Designing a minibinder against a Hyphomicrobiales acetyltransferase

The target is an acetyltransferase (ribosomal protein N-acetylase) from Hyphomicrobiales.

Target sequence: MSIELRDASLSDLAGCHRCLDDVAREGRWLSRLGAPPLERYTAFVAGLREANAPQVVAVDREVVGWCDIAPDASPVRAHVGSLGMGLIASHRGQGLGQRLLTLALERARQRGLERIELSVLHDNAPARALYERLGFQIEGRRRRDWKRDGLYRDSILMALDLGAG

Starting binder: SDEEFKKLKKVSKIARKYGARPSALQKVAEKYADKTPEEIEELAKKEKDPETKRALKALAEVVEFLGGGEAVRKQMSRMEGVDDIQKFFRN

Structure prediction before any mutation:
Amino acid sequence: MSIELRDASLSDLAGCHRCLDDVAREGRWLSRLGAPPLERYTAFVAGLREANAPQVVAVDREVVGWCDIAPDASPVRAHVGSLGMGLIASHRGQGLGQRLLTLALERARQRGLERIELSVLHDNAPARALYERLGFQIEGRRRRDWKRDGLYRDSILMALDLGAG
Amino acid sequence: SDEEFKKLKKVSKIARKYGARPSALQKVAEKYADKTPEEIEELAKKEKDPETKRALKALAEVVEFLGGGEAVRKQMSRMEGVDDIQKFFRN
Repeated sequence: MSIELRDASLSDLAGCHRCLDDVAREGRWLSRLGAPPLERYTAFVAGLREANAPQVVAVDREVVGWCDIAPDASPVRAHVGSLGMGLIASHRGQGLGQRLLTLALERARQRGLERIELSVLHDNAPARALYERLGFQIEGRRRRDWKRDGLYRDSILMALDLGAG
Repeated sequence: SDEEFKKLKKVSKIARKYGARPSALQKVAEKYADKTPEEIEELAKKEKDPETKRALKALAEVVEFLGGGEAVRKQMSRMEGVDDIQKFFRN
């Protein structure tokens, strides 16, 4: 059974929201314990589509993962995209994250983005390894960036230079 | 709905046209959504902060598109926190 990787369409909006909610509710990898309300997520998607931003999905009968790269609105940062991605737990550890990220970066290059930024929790070793494999470089560390249940975690700031067009 | 999604896209397009982040647009809308487009343009001419100036220019066009201040406030409520969503939901 093959997993499909493709550009998101509007029909994927609910599935992407569910995936985001599932990953957030694990309480381990994202800074929130649930997706934003659907109306707010819909506004985010509308912005991505207006900007012709990369938004790709992994589908195994249902949406099981996403990657979006939102171009910065500021004129002096128009070459920069901010990356968000995730996979539901059942679909991790199979190389799918690399395939999804590779497609999203291809779309970012086609879109003319020159720099892709992200942050990742310091102890999310699988995600850090993935980003390093794809060429992301560490640019900083925000200490005590996240606090949950009395425990602090740091964020690692990373970026990928796609080069000027 | 289809019509509401198109409205969200149009407001996003206006914001991008002027290089205004949604959060900056929301901030000026809280203060000036009841002003006419002409009054908001005059505020923009006097504004020294480049980001706020761009947001005011965007707001004038948003007010022209949506009409009265209540329609603008409703739209800004729907877009609350949009430019920070990825910060909170990264792996």

The structures and binding effects described here are all model predictions, and experiments might show something different.

1. The first step makes K13->E, R16->K and F89->L in the binder. K13 and R16, on helix 1, touch target E50, with R16 forming a salt bridge, while F89 in the C-terminal tail lies against target residues including L20, L30 and P36. The calculation strongly disfavors the set, and it is dropped. No reliable pose emerges, so the loss cannot be traced to any one replacement.

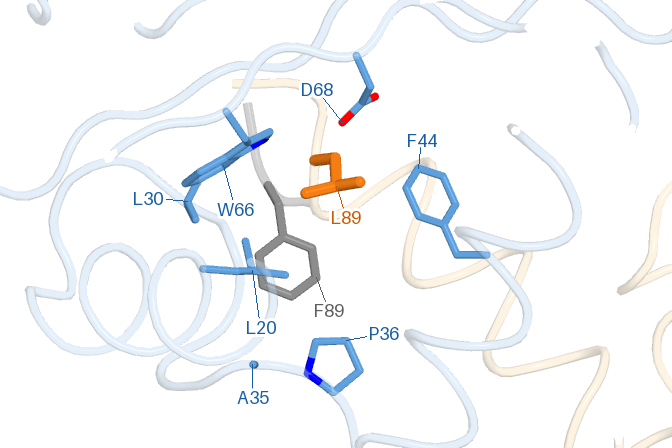
F89->L near target L20, L30 and P36, with the old side chain gray, the new one orange and target residues blue. The close-ups each come from a single predicted structure, whose polar contacts are dashed; the text goes by what most predictions agree on, which may be fewer bonds.

2. F88->E changes a tail residue that rests on target R32 and hydrogen-bonds through its backbone to S31. The calculation is indifferent, so F88 stays. The glutamate keeps those contacts and adds salt bridges to target R32 and R40, which may only repay the cost of desolvating the charges.

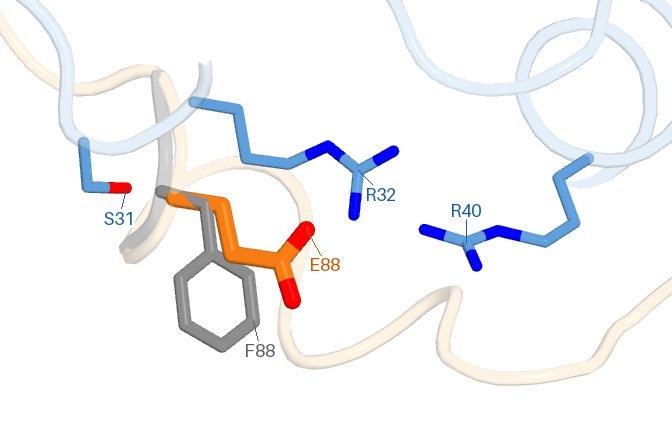
F88->E beside target S31, R32 and R40.

3. F89->I alone replaces the ring lying against target L20, L30 and P36. This is disfavored, and F89 remains. Isoleucine leaves that patch and makes a backbone hydrogen bond to target M85, while binder F88 loses its bonds to target S31. A shorter, branched side chain probably cannot anchor the tail in the same place.

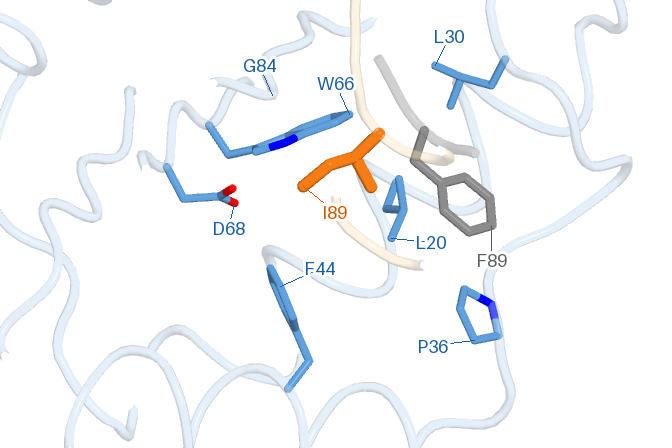
F89->I with target L20, L30, P36 and F44.

4. S12->F puts a ring on helix 1, where serine touches only target E50. The calculation favors it, and F12 enters the best design so far. It covers target A43, A46 and G47 as well as E50. Those small residues likely leave a shallow nonpolar surface that a large, flat side chain can bury.

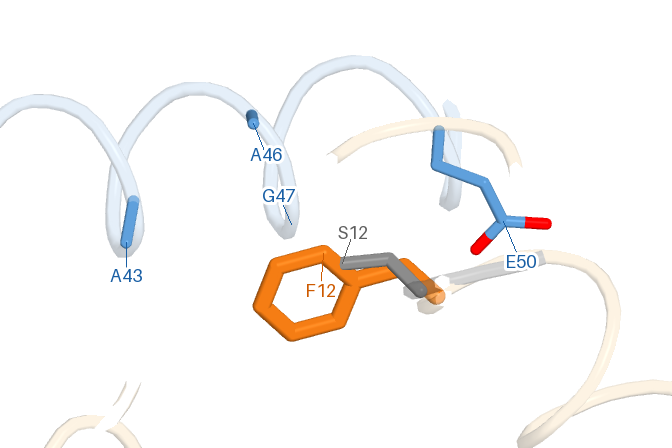
S12->F against target A43, A46, G47 and E50.

5. Next come K9->I, R78->K and Q86->R. K9 touches target A46, R78 grazes target E39, R40 and A43, and Q86 rests on target F44 while hydrogen-bonding to D68 and S82. The combination is favored, and all three are carried forward. R86 retains hydrogen bonds there and forms a salt bridge with target D68, I9 reaches target E50, and K78 stays peripheral. Binder R90 also gains a salt bridge to target D145. The new charge pairs plausibly help, though no replacement is isolated here.

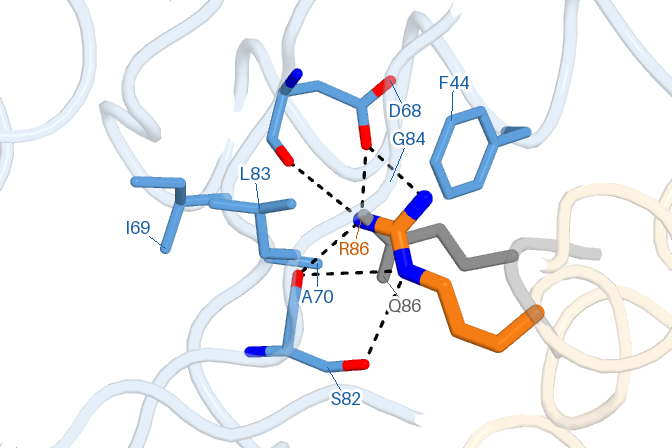
Q86->R among target F44, D68, S82 and L83.

6. I85->L, K87->L and R90->E all fall in the tail. I85 touches target F44, the K87 backbone bonds to target S31, and R90 meets target S119, D145 and W146. Disfavored by the calculation, the set is discarded. Both leucines find packing partners, but E90 moves away to target A127 and L130. Repulsion from target D145 is a reasonable suspect, although the leucines may contribute.

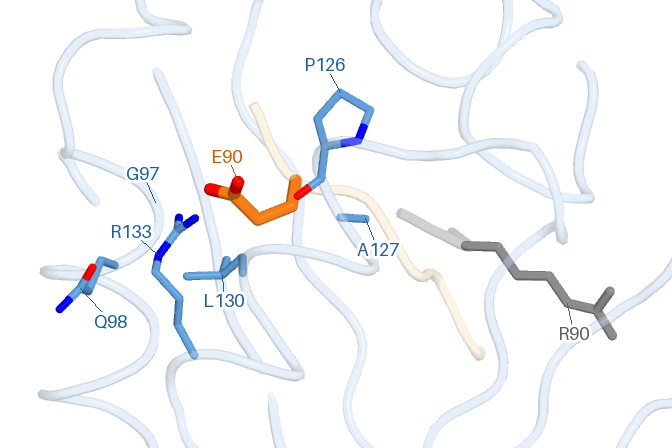
R90->E near target A127, L130 and R133, with the old binder overlaid on the new pose.

7. S77->E alters a helix 5 position with no lasting target contact. It is neither favored nor disfavored, and is not kept. The glutamate finds no partner either, which probably explains the tolerance.

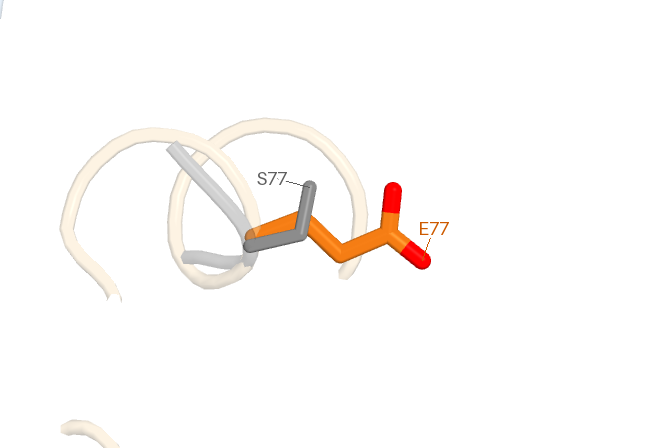
S77->E, with no target residue near enough to draw.

8. K6->E reverses a charge on helix 1, where the lysine has no regular target partner. The calculation sees little difference, so K6 stays. E6 also remains off the interface, suggesting that this charge matters little.

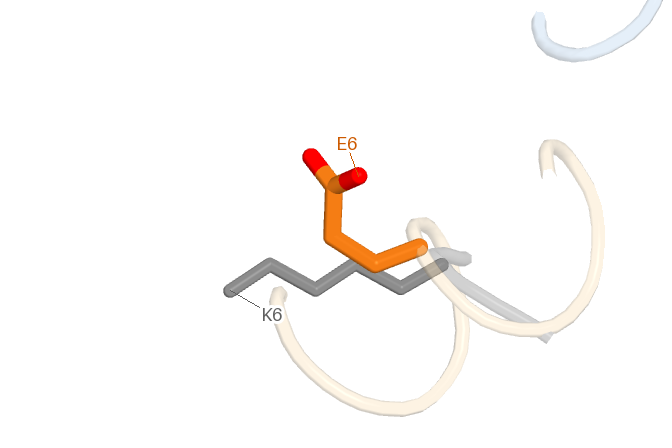
K6->E, with no target residue within drawing range.

9. A15->L enlarges a helix 1 residue that makes no persistent contact with the target. This replacement is favored and joins the best design so far. L15 does not engage the target either, though binder K78 now rests on target E39. The contacts do not really explain the gain; better packing within the binder is one possibility.

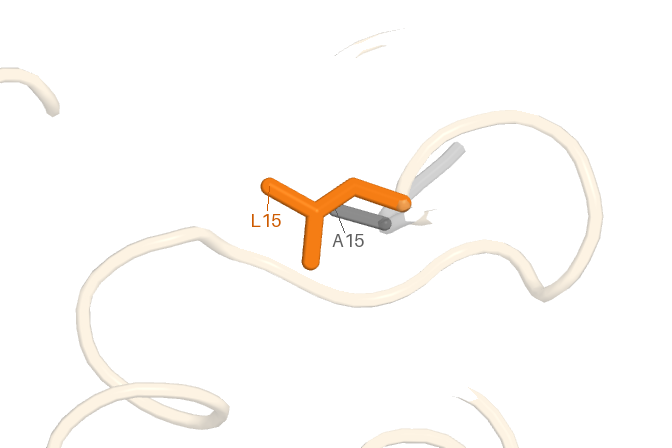
A15->L, with no target residue close enough to show.

10. R86->L replaces the arginine that pairs with target D68 and hydrogen-bonds to S82. The calculation strongly disfavors it, and R86 is retained. Leucine touches target F44 and A70 but cannot make those polar bonds, and binder R21, R90 and N91 lose polar contacts too. R86 therefore seems to hold more than its own site in place.

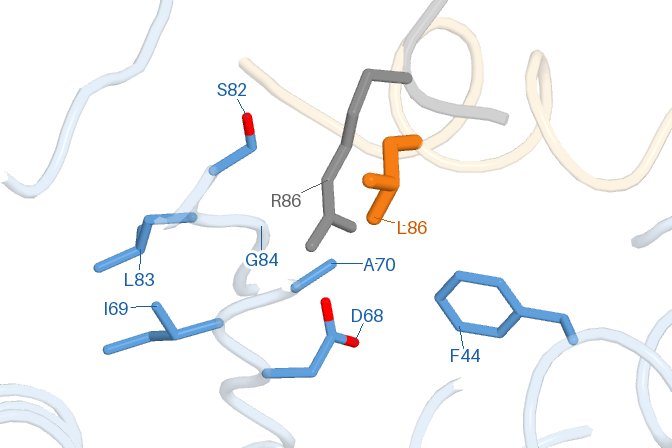
R86->L among target F44, D68, A70 and S82.

11. R90->K changes the residue that pairs with target D145, hydrogen-bonds to S119 and leans on W146. Neither version is clearly favored, so arginine stays. Lysine keeps the salt bridge and touches target S31 and S155. Positive charge may thus matter more here than the shape of arginine.

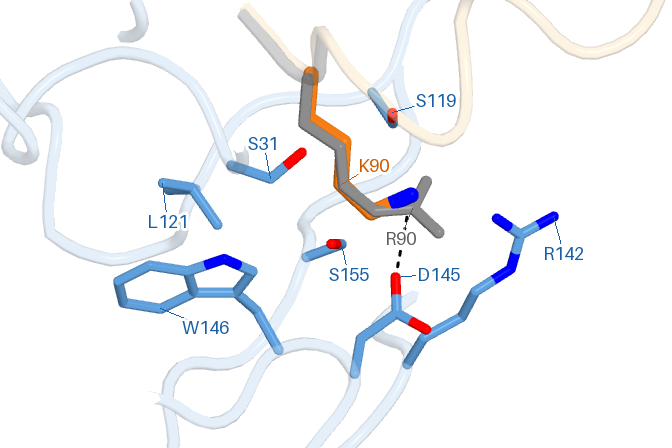
R90->K near target S31, D145, W146 and S155.

12. I9->K restores the starting residue where isoleucine touches target A46 and E50. The calculation rates the two about equally, and I9 remains. Lysine still reaches target A46. This suggests that the gain in step 5 owes more to the other replacements.

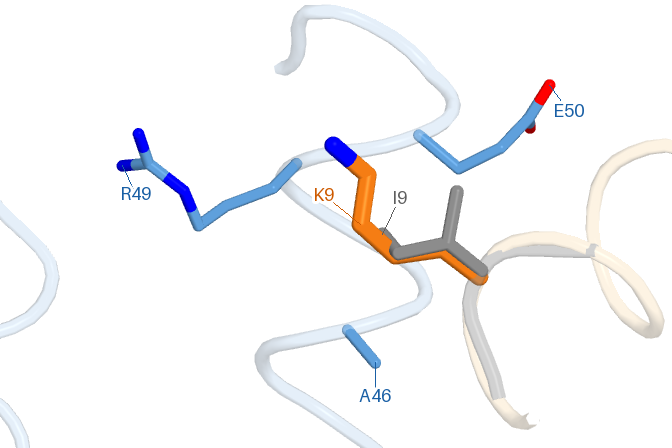
I9->K beside target A46, R49 and E50.

13. This step combines P22->G, R86->K and R90->N. P22 brushes target A73, while the arginines pair with target D68 and D145. The set is strongly disfavored and dropped. The binder shifts, leaving G22 without a partner, K86 just grazing target S31, and N90 bonded to target R92. Losing the tail's salt bridges is a likely cause, though glycine may also loosen helix 2.

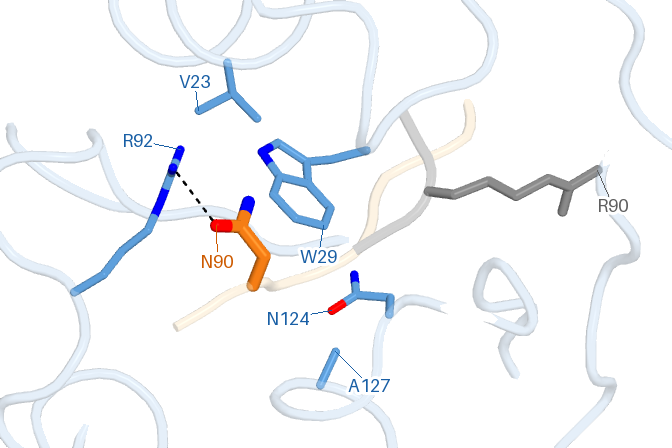
R90->N near target W29, R92 and N124, with the old binder overlaid on the new pose.

14. L8->D, K13->R and R90->Q come together. L8 sits on target A43 and A46, K13 on target E50, and R90 pairs with target D145. The calculation disfavors the trio, and none is kept. R13 still meets target E50, but D8 retains only target A43, and Q90 makes merely glancing contacts. Both the lost salt bridge and a carboxylate on a nonpolar surface could be costly.

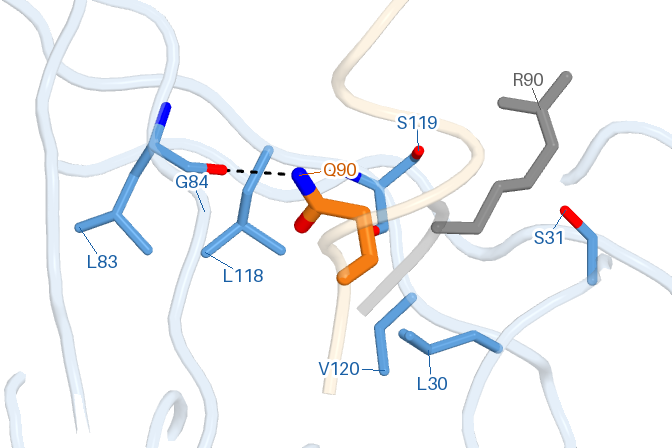
R90->Q near target L30, S119 and V120.

15. G19->P changes the loop after helix 1, where glycine skims target A73 and P75. It is strongly disfavored, so G19 stays. The proline settles on target P75, but the binder moves, and its R21 and R86 lose their salt bridges to target D72 and D68. Proline probably forbids a backbone conformation that this loop needs.

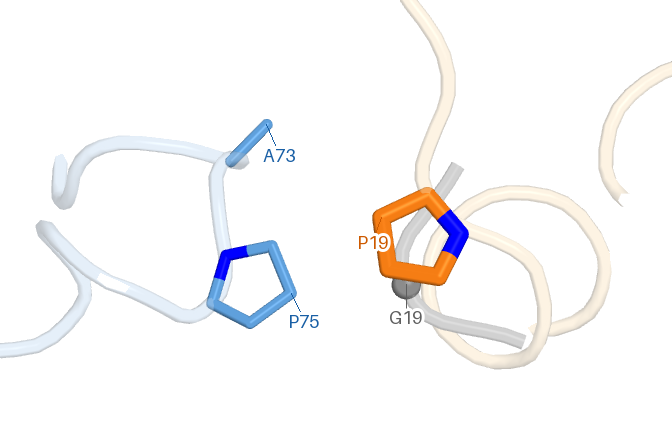
G19->P beside target A73 and P75.

16. N91->H replaces the binder's last residue, which hydrogen-bonds to the backbone of target L83, M85 and S119. The calculation shows no real preference, and N91 is kept. H91 rests on target M85 and bonds to Y131 and, through its backbone, L121, apparently an even trade.

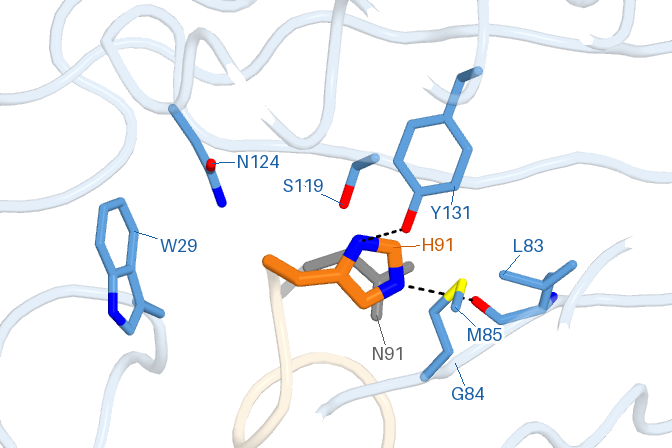
N91->H among target L83, M85, S119 and Y131.

17. E80->W changes a loop residue that lies against target R40 and forms a salt bridge with it. The replacement is disfavored, leaving E80 in place. Tryptophan still touches target R40 and bonds to it through the backbone, but this seems not to make up for the missing charge pair.

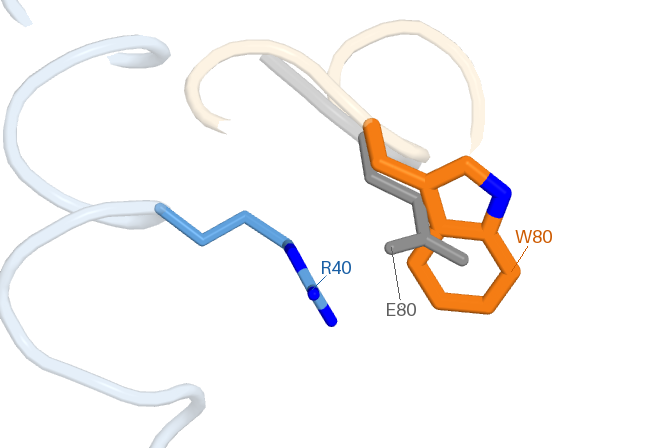
E80->W next to target R40.

18. I9->A, V82->I and F89->Y are made together. I9 touches target A46 and E50, V82 touches target F44, and F89 lies on target L20, A35 and P36. The calculation disfavors the combination, and it is set aside. Y89 keeps its patch and adds a hydrogen bond to the backbone of target G34, but A9 hardly reaches the target and I82 moves to target R40 and A43. Binder R16 also loses its salt bridge to target E50. A looser helix 1 may be responsible, and the effect of tyrosine alone is unknown.

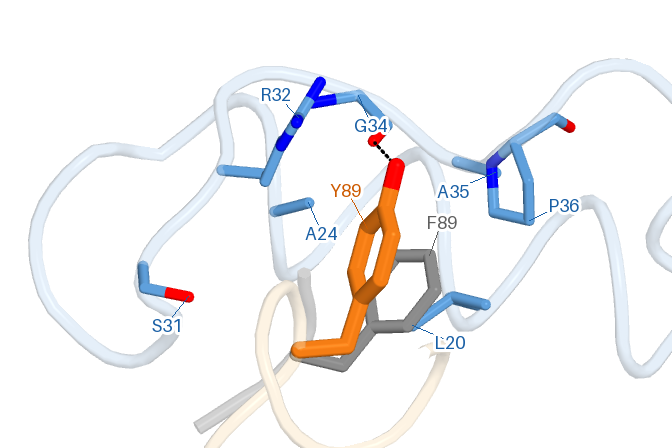
F89->Y with target L20, G34, A35 and P36.

The best design overall comes from step 9 and carries K9->I, S12->F, A15->L, R78->K and Q86->R. The calculation strongly favors it over the start and predicts its interface with confidence.

Final binder: SDEEFKKLIKVFKILRKYGARPSALQKVAEKYADKTPEEIEELAKKEKDPETKRALKALAEVVEFLGGGEAVRKQMSKMEGVDDIRKFFRN

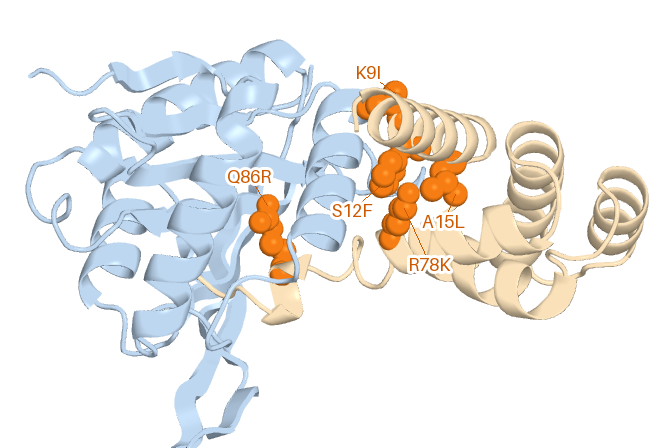
The final complex, with the target pale blue, the binder pale orange and side chains that differ from the start as orange spheres.

The predictions favor a binder that holds this target with both helix 1 and its tail. On the helix, nonpolar F5, L8 and F12 cover the target surface around A43 and A46, with an aromatic ring preferred to serine at position 12, while K13 and R16 meet target E50. Leucine is preferred to alanine at position 15, for reasons that remain unclear.

Toward the C-terminus, the predictions favor an acid at binder position 80 for target R40, arginine at 86 for target D68 and S82, phenylalanine at 89 for the patch around target L20 and P36, and probably a positive charge at 90 for target D145. Binder positions 6, 9, 77, 88 and 91 tolerate the single replacements tried. The changes to avoid are proline at 19, a smaller aliphatic side chain at 89, and nonpolar side chains in place of the salt bridges at 80 and 86.